Scientist: The target is a DUF5318 domain-containing protein from Corynebacterium: MGVTPIGGKAPTLASMLQYSDEINYLCLRNKTLAQFRAGLLRREDVCDAEFLLQASAHHHGRPATYACPICGSEDLRIVTWVYGEALGRASGSARTPEEVAGLLQVGQQCSIHEVEVCPNCRWNQLLKARTITKL

The starting design is a 75-residue minibinder: STRAALAELFDAVTRGEISREEFSRRVKALLASIRYKTTRKEMIAIVDQALMEGDEGSIDKARTHFNRMLAAVRN

The predicted pose of the binder on its target:
Amino acid sequence: MGVTPIGGKAPTLASMLQYSDEINYLCLRNKTLAQFRAGLLRREDVCDAEFLLQASAHHHGRPATYACPICGSEDLRIVTWVYGEALGRASGSARTPEEVAGLLQVGQQCSIHEVEVCPNCRWNQLLKARTITKL
Amino acid sequence: STRAALAELFDAVTRGEISREEFSRRVKALLASIRYKTTRKEMIAIVDQALMEGDEGSIDKARTHFNRMLAAVRN
């Protein structure tokens, strides 16, 4: 009837999410970096994170397991940004999958985007986009 | 509206009524009016990736995410 708090795990809100419609941007990321290294793009062309994105990454982002590809900073972050009408005022903001699970009703959907952001040089790149459906 | 114009462009490219190059050019021109740079940059990336892959499924996924982002910028 209740949750078993000792010796078991309660279901998390994030475990009630199904992912679909995945788009992976690794190839586009590699192309952008190749263009930068070849001198076809300047630093200001790729290091253009807006203040809100940088602040969200700094305060809410998880550490990346690799350094910033532009400046080498070890402080590169990954933030998840969410979009969808079901999210109301939370649409267009930095939210974790756990937060999204709390915001959606069963059967509702939204998009979740993973973005890498360097707080040091303002590099930013979309890594992945997916649909979240609450089960 | 911008949302309706973008929906028509996605329909047209899916049906083969316009080329991928024409689709890209016209979508990006419409996106130039989006005030928030981060949102605009991500929408451009979605279009670029979908066109690199080129299949109908990839374009449909892009449309899905695109429409959700458009809802966020209307306010």
């Amino acid at each position: 009837m209740g949750v078993t708090p000792i010796g078991g795990k309660a279901p998390t809100l994030a475990s009630m999410l199904q992912y679909s419609d995945e788009i992976n941007y690794l190839c586009l990321r590699n192309k952008t970096l190749a263009q930068f290294r070849a001198g076809l793009l300047r630093r200001e062309d790729v290091c253009d994170a807006e203040f809100l994105l940088q602040a969200s990454a700094h305060h809410h982002g998880r550490p990346a397991t690799y350094a910033c590809p532009i400046c080498g900073s070890e402080d590169l972050r990954i933030v998840t940004w969410v979009y969808g009408e079901a999210l109301g005022r939370a649409s267009g903001s930095a939210r974790t999958p756990e937060e999204v699970a709390g915001l959606l009703q069963v059967g509702q959907q939204c998009s979740i985007h993973e973005v890498e952001v360097c707080p040091n040089c303002r590099w930013n790149q979309l890594l992945k986009a997916r649909t979240i459906t609450k089960l | 509206s911008t949302r309706a114009a973008l929906a028509e462009l996605f329909d047209a490219v899916t049906r083969g009524e316009i080329s991928r190059e024409e689709f890209s050019r016209r979508v990006k021109a419409l996106l130039a009016s989006i005030r928030y740079k981060t949102t605009r940059k991500e929408m451009i990336a979605i279009v670029d990736q979908a066109l690199m892959e080129g299949d109908e499924g990839s374009i449909d996924k892009a449309r899905t995410h695109f429409n959700r982002m458009l809802a966020a910028v209307r306010n």

Where do they meet?

Colleague: Mostly along the binder's third and fourth helices. The third faces the target's acidic Asp48 and Glu50 and runs past its Tyr25 and Leu28. The fourth lies across target Ile23, Ser111 and Tyr83. Every structure and outcome here comes from computation, with no laboratory measurement behind it.

Scientist: What does Lys41→Tyr do, in the third helix?

Colleague: The mutant is predicted to bind far more weakly, so lysine stays. Lys41 forms a salt bridge with target Asp48 and a hydrogen bond with target Asn124. Losing the positive charge is a plausible cause, but the mutant cannot be placed reliably enough to read its contacts.

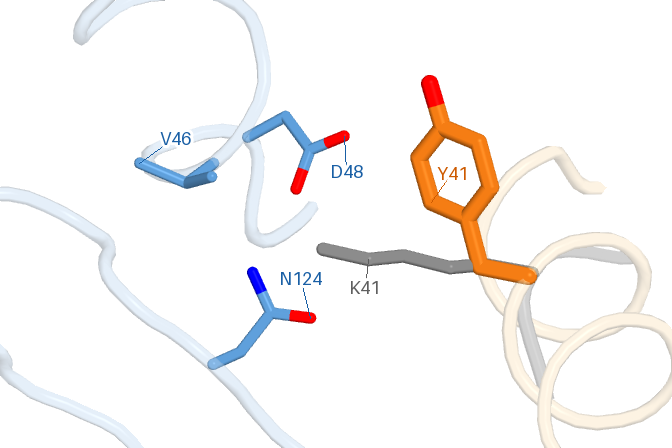
Lys41→Tyr is overlaid on the earlier pose, with the old side chain gray, the new one orange, and target Val46, Asp48 and Asn124 blue. These views use one predicted model apiece and draw its polar contacts as dashes; the description keeps to bonds found in a majority of the models.

Scientist: And Ala45→Ile with Lys61→Arg?

Colleague: Predicted binding is much weaker. Binder Ala45 only grazes target Tyr25, Leu28 and Leu126, while Lys61, in the fourth helix, rests against target Asp21 and Ile23 and hydrogen-bonds to the Glu22 backbone. The mutant's pose is uncertain, and neither change can be singled out.

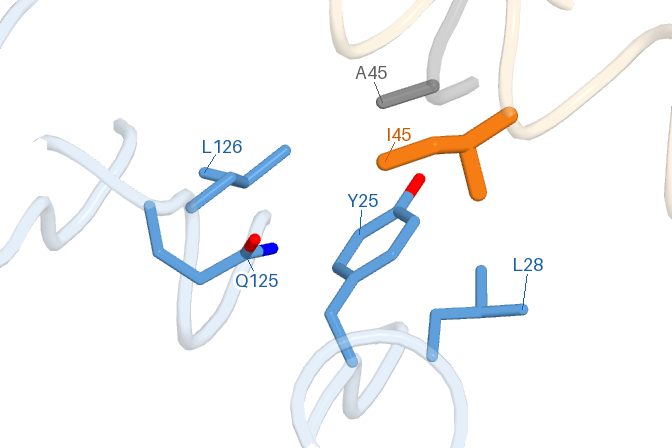
Ala45→Ile is shown with target Tyr25, Leu28 and Leu126.

Scientist: What about Lys37→Arg with Arg68→Asn?

Colleague: Predicted binding is about the same, and neither is kept. At binder position 37, the salt bridge moves from target Asp48 to Glu50, and the arginine sits near the target's similarly charged Arg122. Binder Asn68 loses a hydrogen bond to target Thr131, keeps those to Gln109 and Ser111, and adds a backbone bond with Gly84. These exchanges may balance out.

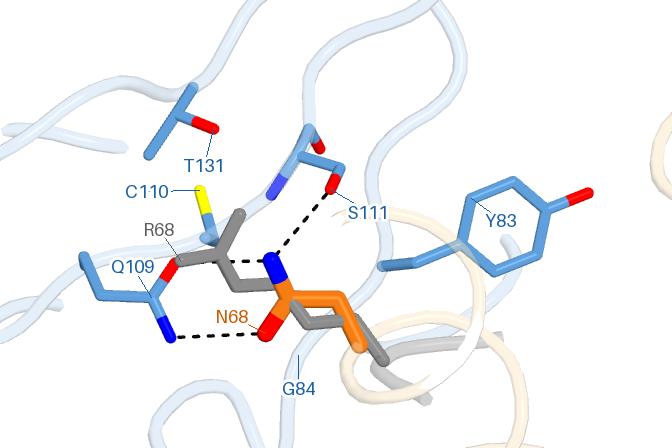
Arg68→Asn is shown with target Gly84, Gln109, Ser111 and Thr131.

Scientist: How do Lys41→Gln and Ala62→Arg fare?

Colleague: This mutant is expected to bind far more weakly, and has no dependable pose. Glutamine can hydrogen-bond but cannot replace the salt bridge to target Asp48. Arginine also adds bulk where binder Ala62 just brushes target Ile23, so either change could contribute.

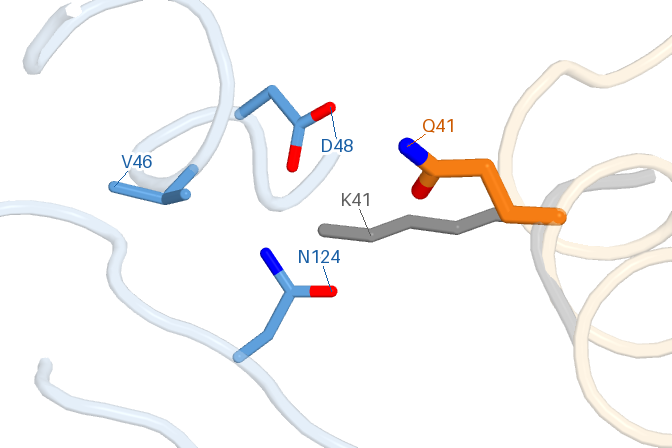
Lys41→Gln is overlaid on the earlier pose beside target Val46, Asp48 and Asn124.

Scientist: And Gln49→Glu?

Colleague: It leaves predicted binding essentially unchanged. This third-helix position stays against target Tyr25 but loses Ile23, and appears to tolerate a negative charge. Glutamine stays.

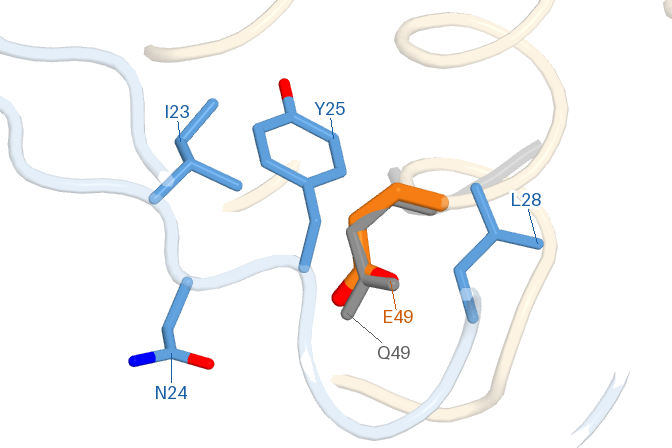
Gln49→Glu is shown with target Ile23, Asn24, Tyr25 and Leu28.

Scientist: What happens with Lys41→His and Arg68→Tyr?

Colleague: The mutant is predicted to bind more weakly. Binder His41 makes no lasting contact, giving up target Asp48 and Asn124. Binder Tyr68 covers much the same surface as arginine and keeps the hydrogen bond to target Gln109, but loses those to Ser111 and Thr131. The missing lysine is a reasonable suspect, though this pair does not isolate it.

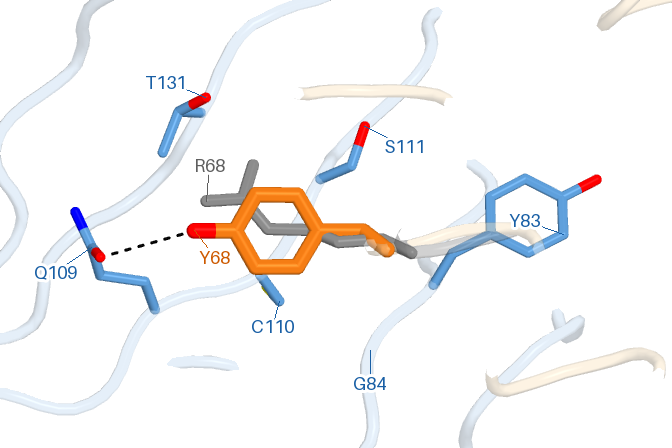
Arg68→Tyr is shown with target Tyr83, Gln109, Ser111 and Thr131.

Scientist: And Glu42→Phe with Arg68→Asn?

Colleague: This one is predicted to bind far more tightly, and both changes enter the working design. In the third helix, Glu42 hydrogen-bonds to target Tyr83 and His113, whereas phenylalanine nestles among target Trp81, Tyr83, Val115 and Leu126. Binder Asn68 retains most of arginine's contacts. Binder Thr39 also picks up target Tyr83, and binder Ile46 reaches target Ile23. Since Asn68 brings no gain in its earlier pairing, covering that hydrophobic patch with a ring is the likelier explanation, although Phe42 is not tested alone.

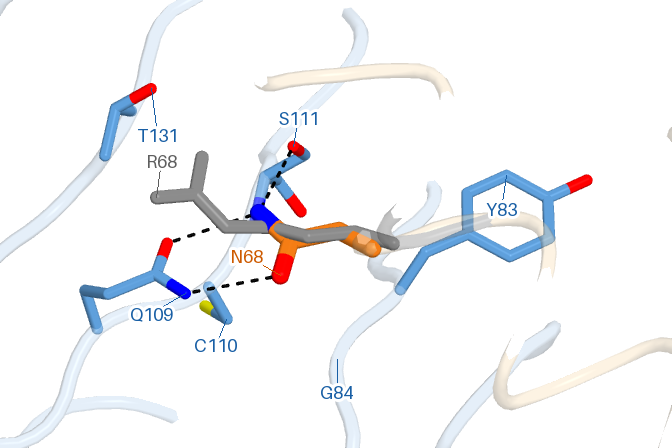
Arg68→Asn is shown with target Tyr83, Gln109, Ser111 and Thr131.

Scientist: What does Met69→Gln do to that design?

Colleague: Predicted binding holds about level, so methionine stays. Both side chains lean on target Tyr83 from the fourth helix, and glutamine turns a packing contact with target His113 into a hydrogen bond. Binder Ile46 and Lys61 lose contact with target Ile23, perhaps offsetting any benefit.

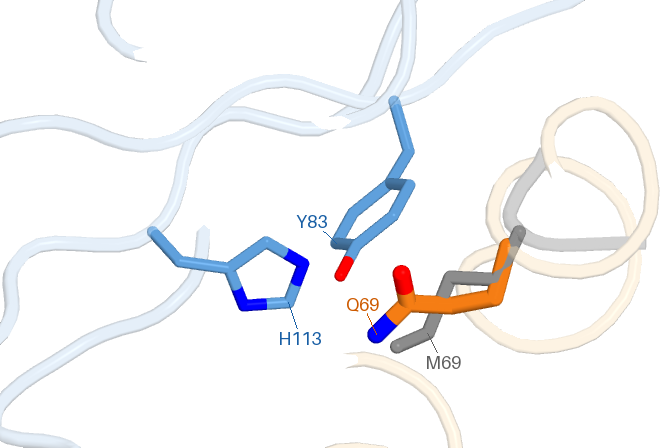
Met69→Gln is shown with target Tyr83 and His113.

Scientist: What about Ile34→Gly?

Colleague: The mutant is predicted to bind more tightly and becomes the working design. Position 34 lies in a binder loop, and neither residue there holds a contact with the target. Elsewhere, binder Arg3 gains a salt bridge to target Glu85, and binder Thr38 meets target Trp81 while losing a backbone hydrogen bond to Glu50. Glycine's flexibility might let the helices settle differently, but the contacts give no direct explanation.

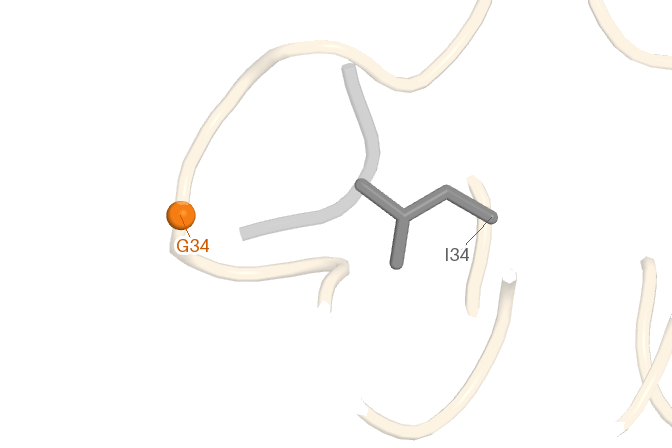
Ile34→Gly is shown with the old binder overlaid on the new pose and no target residue near enough to draw.

Scientist: And Thr39→Ile with Phe42→Tyr?

Colleague: There is little difference in predicted binding, and neither is carried forward. Binder Ile39 still touches target Tyr83 but lacks threonine's hydrogen bond. Binder Tyr42 leaves target Trp81 and Tyr83, keeps Val115 and Leu126, and hydrogen-bonds to Asn124 and the Gln125 backbone. The new polar contacts may compensate for the losses.

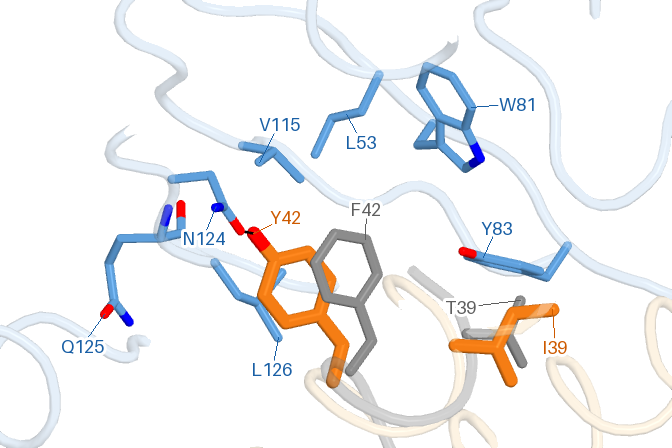
Phe42→Tyr and Thr39→Ile are shown with target Trp81, Tyr83, Val115, Asn124, Gln125 and Leu126.

Scientist: How about Thr39→Asp with Ala71→Gly?

Colleague: Much weaker binding is predicted. Binder Asp39 keeps the hydrogen bond to target Tyr83 but no longer lies snugly against it, and brings negative charge near target Glu50. Binder Gly71 gives up most of alanine's contact with target Gly84 and Glu85, and the salt bridge from binder Arg3 disappears. Charge repulsion, a fourth helix loosened by glycine, or both could be responsible.

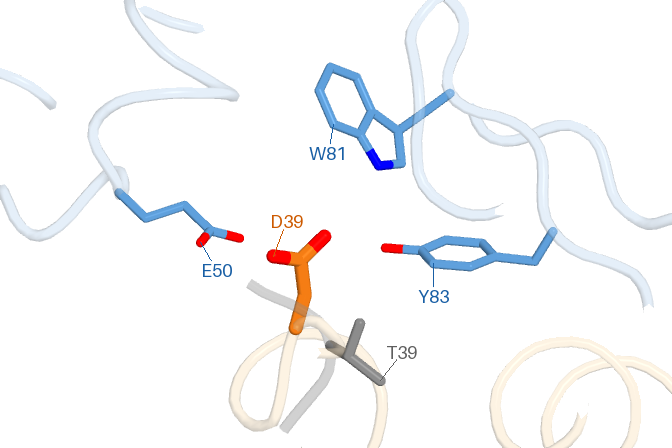
Thr39→Asp is shown with target Glu50, Trp81 and Tyr83.

Scientist: And Thr39→Phe alone?

Colleague: It is predicted to bind far more weakly. The ring reaches target Trp81 and Gly92 as well as Tyr83, but the hydrogen bond to Tyr83 goes, and binder Lys37 loses its hold on target Asp48. Isoleucine also lacks that bond and is tolerated alongside Tyr42, so the likelier problem is bulk shifting this end of the helix.

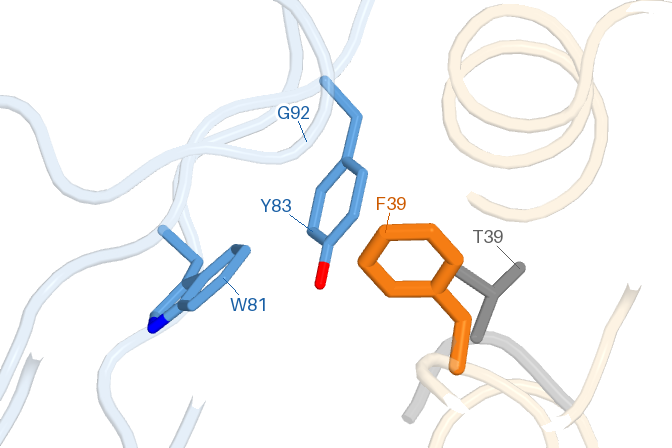
Thr39→Phe is shown with target Trp81, Tyr83 and Gly92.

Scientist: What does Asn68→Tyr do?

Colleague: The mutant is expected to bind about as tightly, and asparagine stays. Tyrosine keeps contact with target Tyr83 and Ser111 and the hydrogen bond to Gln109. The bond to Ser111 is lost, apparently at little cost.

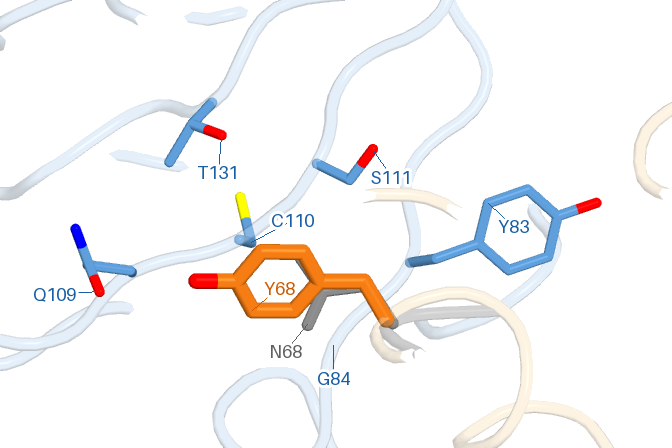
Asn68→Tyr is shown with target Tyr83, Gln109, Cys110 and Ser111.

Scientist: And Lys37→Arg with Phe42→Ile?

Colleague: Predicted binding weakens sharply. Binder Ile42 retains target Tyr83 and Leu126 but misses Trp81 and Val115, suggesting that a smaller, branched side chain cannot span the patch. However, binder Arg37 also loses target Asp48 and only skims Glu50, so it may share the blame despite being tolerated earlier.

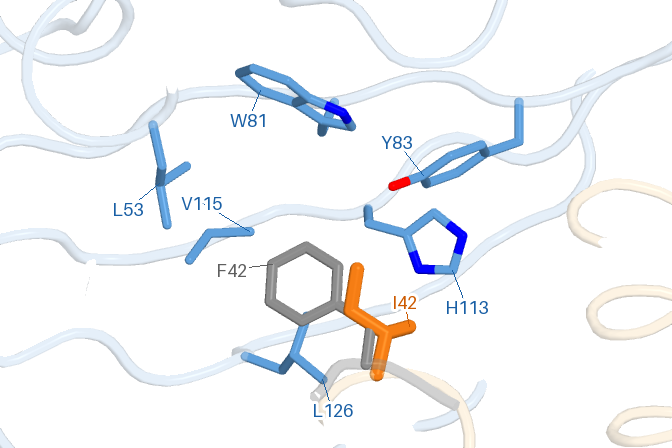
Phe42→Ile is shown with target Trp81, Tyr83, Val115 and Leu126.

Scientist: What about Asn68→Ser?

Colleague: Predicted binding hardly moves, and the working design stands. Serine touches only target Tyr83, dropping the hydrogen bonds to Gln109 and Ser111. Those bonds probably add little overall, as often happens when polar groups can bond to water instead.

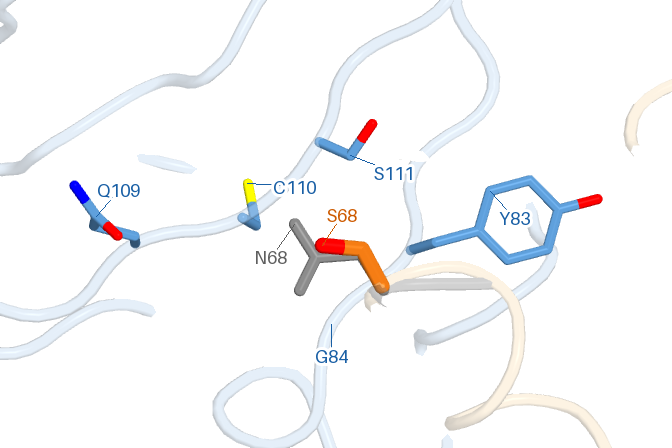
Asn68→Ser is shown with target Tyr83, Gln109 and Ser111.

Scientist: How do Ile46→Glu and Thr64→Met fare?

Colleague: They make no appreciable difference to predicted binding and are not kept. Binder Glu46 loses target Ile23 but stays against Tyr25 and hydrogen-bonds to it, possibly an even trade. Binder position 64, in the fourth helix, scarcely reaches the target with either side chain.

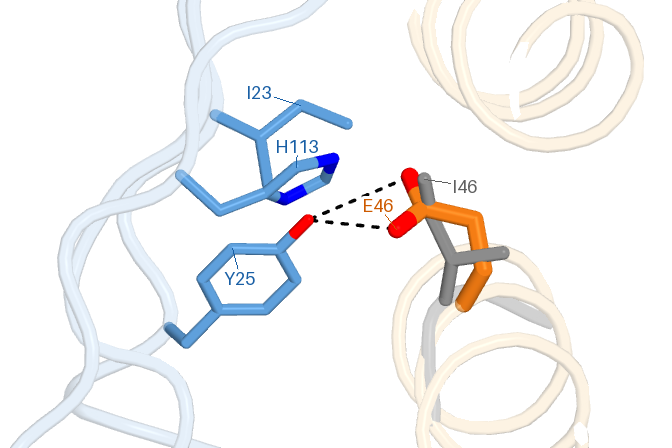
Ile46→Glu is shown with target Ile23, Tyr25 and His113.

Scientist: And Ala45→Ile with Met52→Ser?

Colleague: The mutant is predicted to bind much like the working design, which stays. Binder Ile45 fits against target Tyr25 and Leu126, but Ser52 gives up methionine's contacts with target Cys27, Leu28 and Lys31. Binder Phe42 also slips off target Trp81 and Tyr83. Gains and losses may cancel, and Ile45 is evidently tolerable in this setting.

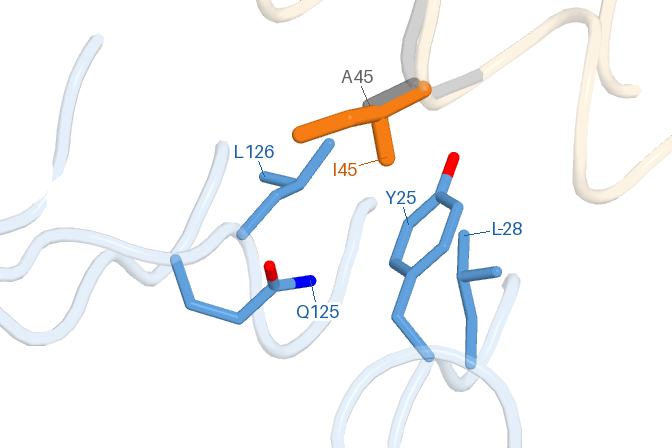
Ala45→Ile is shown with target Tyr25, Leu28, Gln125 and Leu126.

Scientist: Which design comes out best overall?

Colleague: The one carrying Ile34→Gly, Glu42→Phe and Arg68→Asn, which is predicted to bind far more tightly than the start, with a confidently modelled interface: STRAALAELFDAVTRGEISREEFSRRVKALLASGRYKTTRKFMIAIVDQALMEGDEGSIDKARTHFNNMLAAVRN

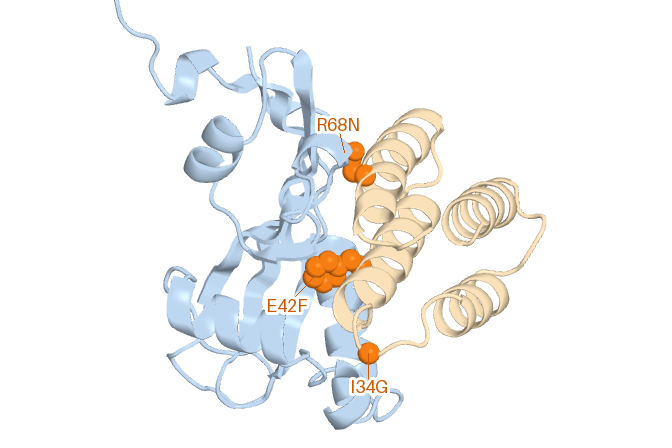
The final complex is shown with the target pale blue, the binder pale orange, and the side chains that differ from the start as orange spheres.

Scientist: So what does this target want from a binder?

Colleague: The predictions favor a third helix that combines a charge pair with hydrophobic cover. That means lysine at binder position 41, facing target Asp48 and Asn124, and an aromatic ring at 42, over the target's Trp81, Tyr83, Val115 and Leu126, though the evidence for the ring comes from paired changes. They also favor a compact, uncharged residue such as threonine at 39 and glycine in the loop at 34.

The fourth helix covers the target from Ile23 to Tyr83, with binder His65 making broad contacts whose importance is untested. Binder position 68 accepts small and large side chains alike, and 49 and 69 each tolerate a substitution.

The predictions argue against replacing binder Lys41 or putting a bulky ring at 39. Aspartate at 39, glycine at 71 and isoleucine at 42 also warrant caution, since each belongs to a pair predicted to bind far more weakly.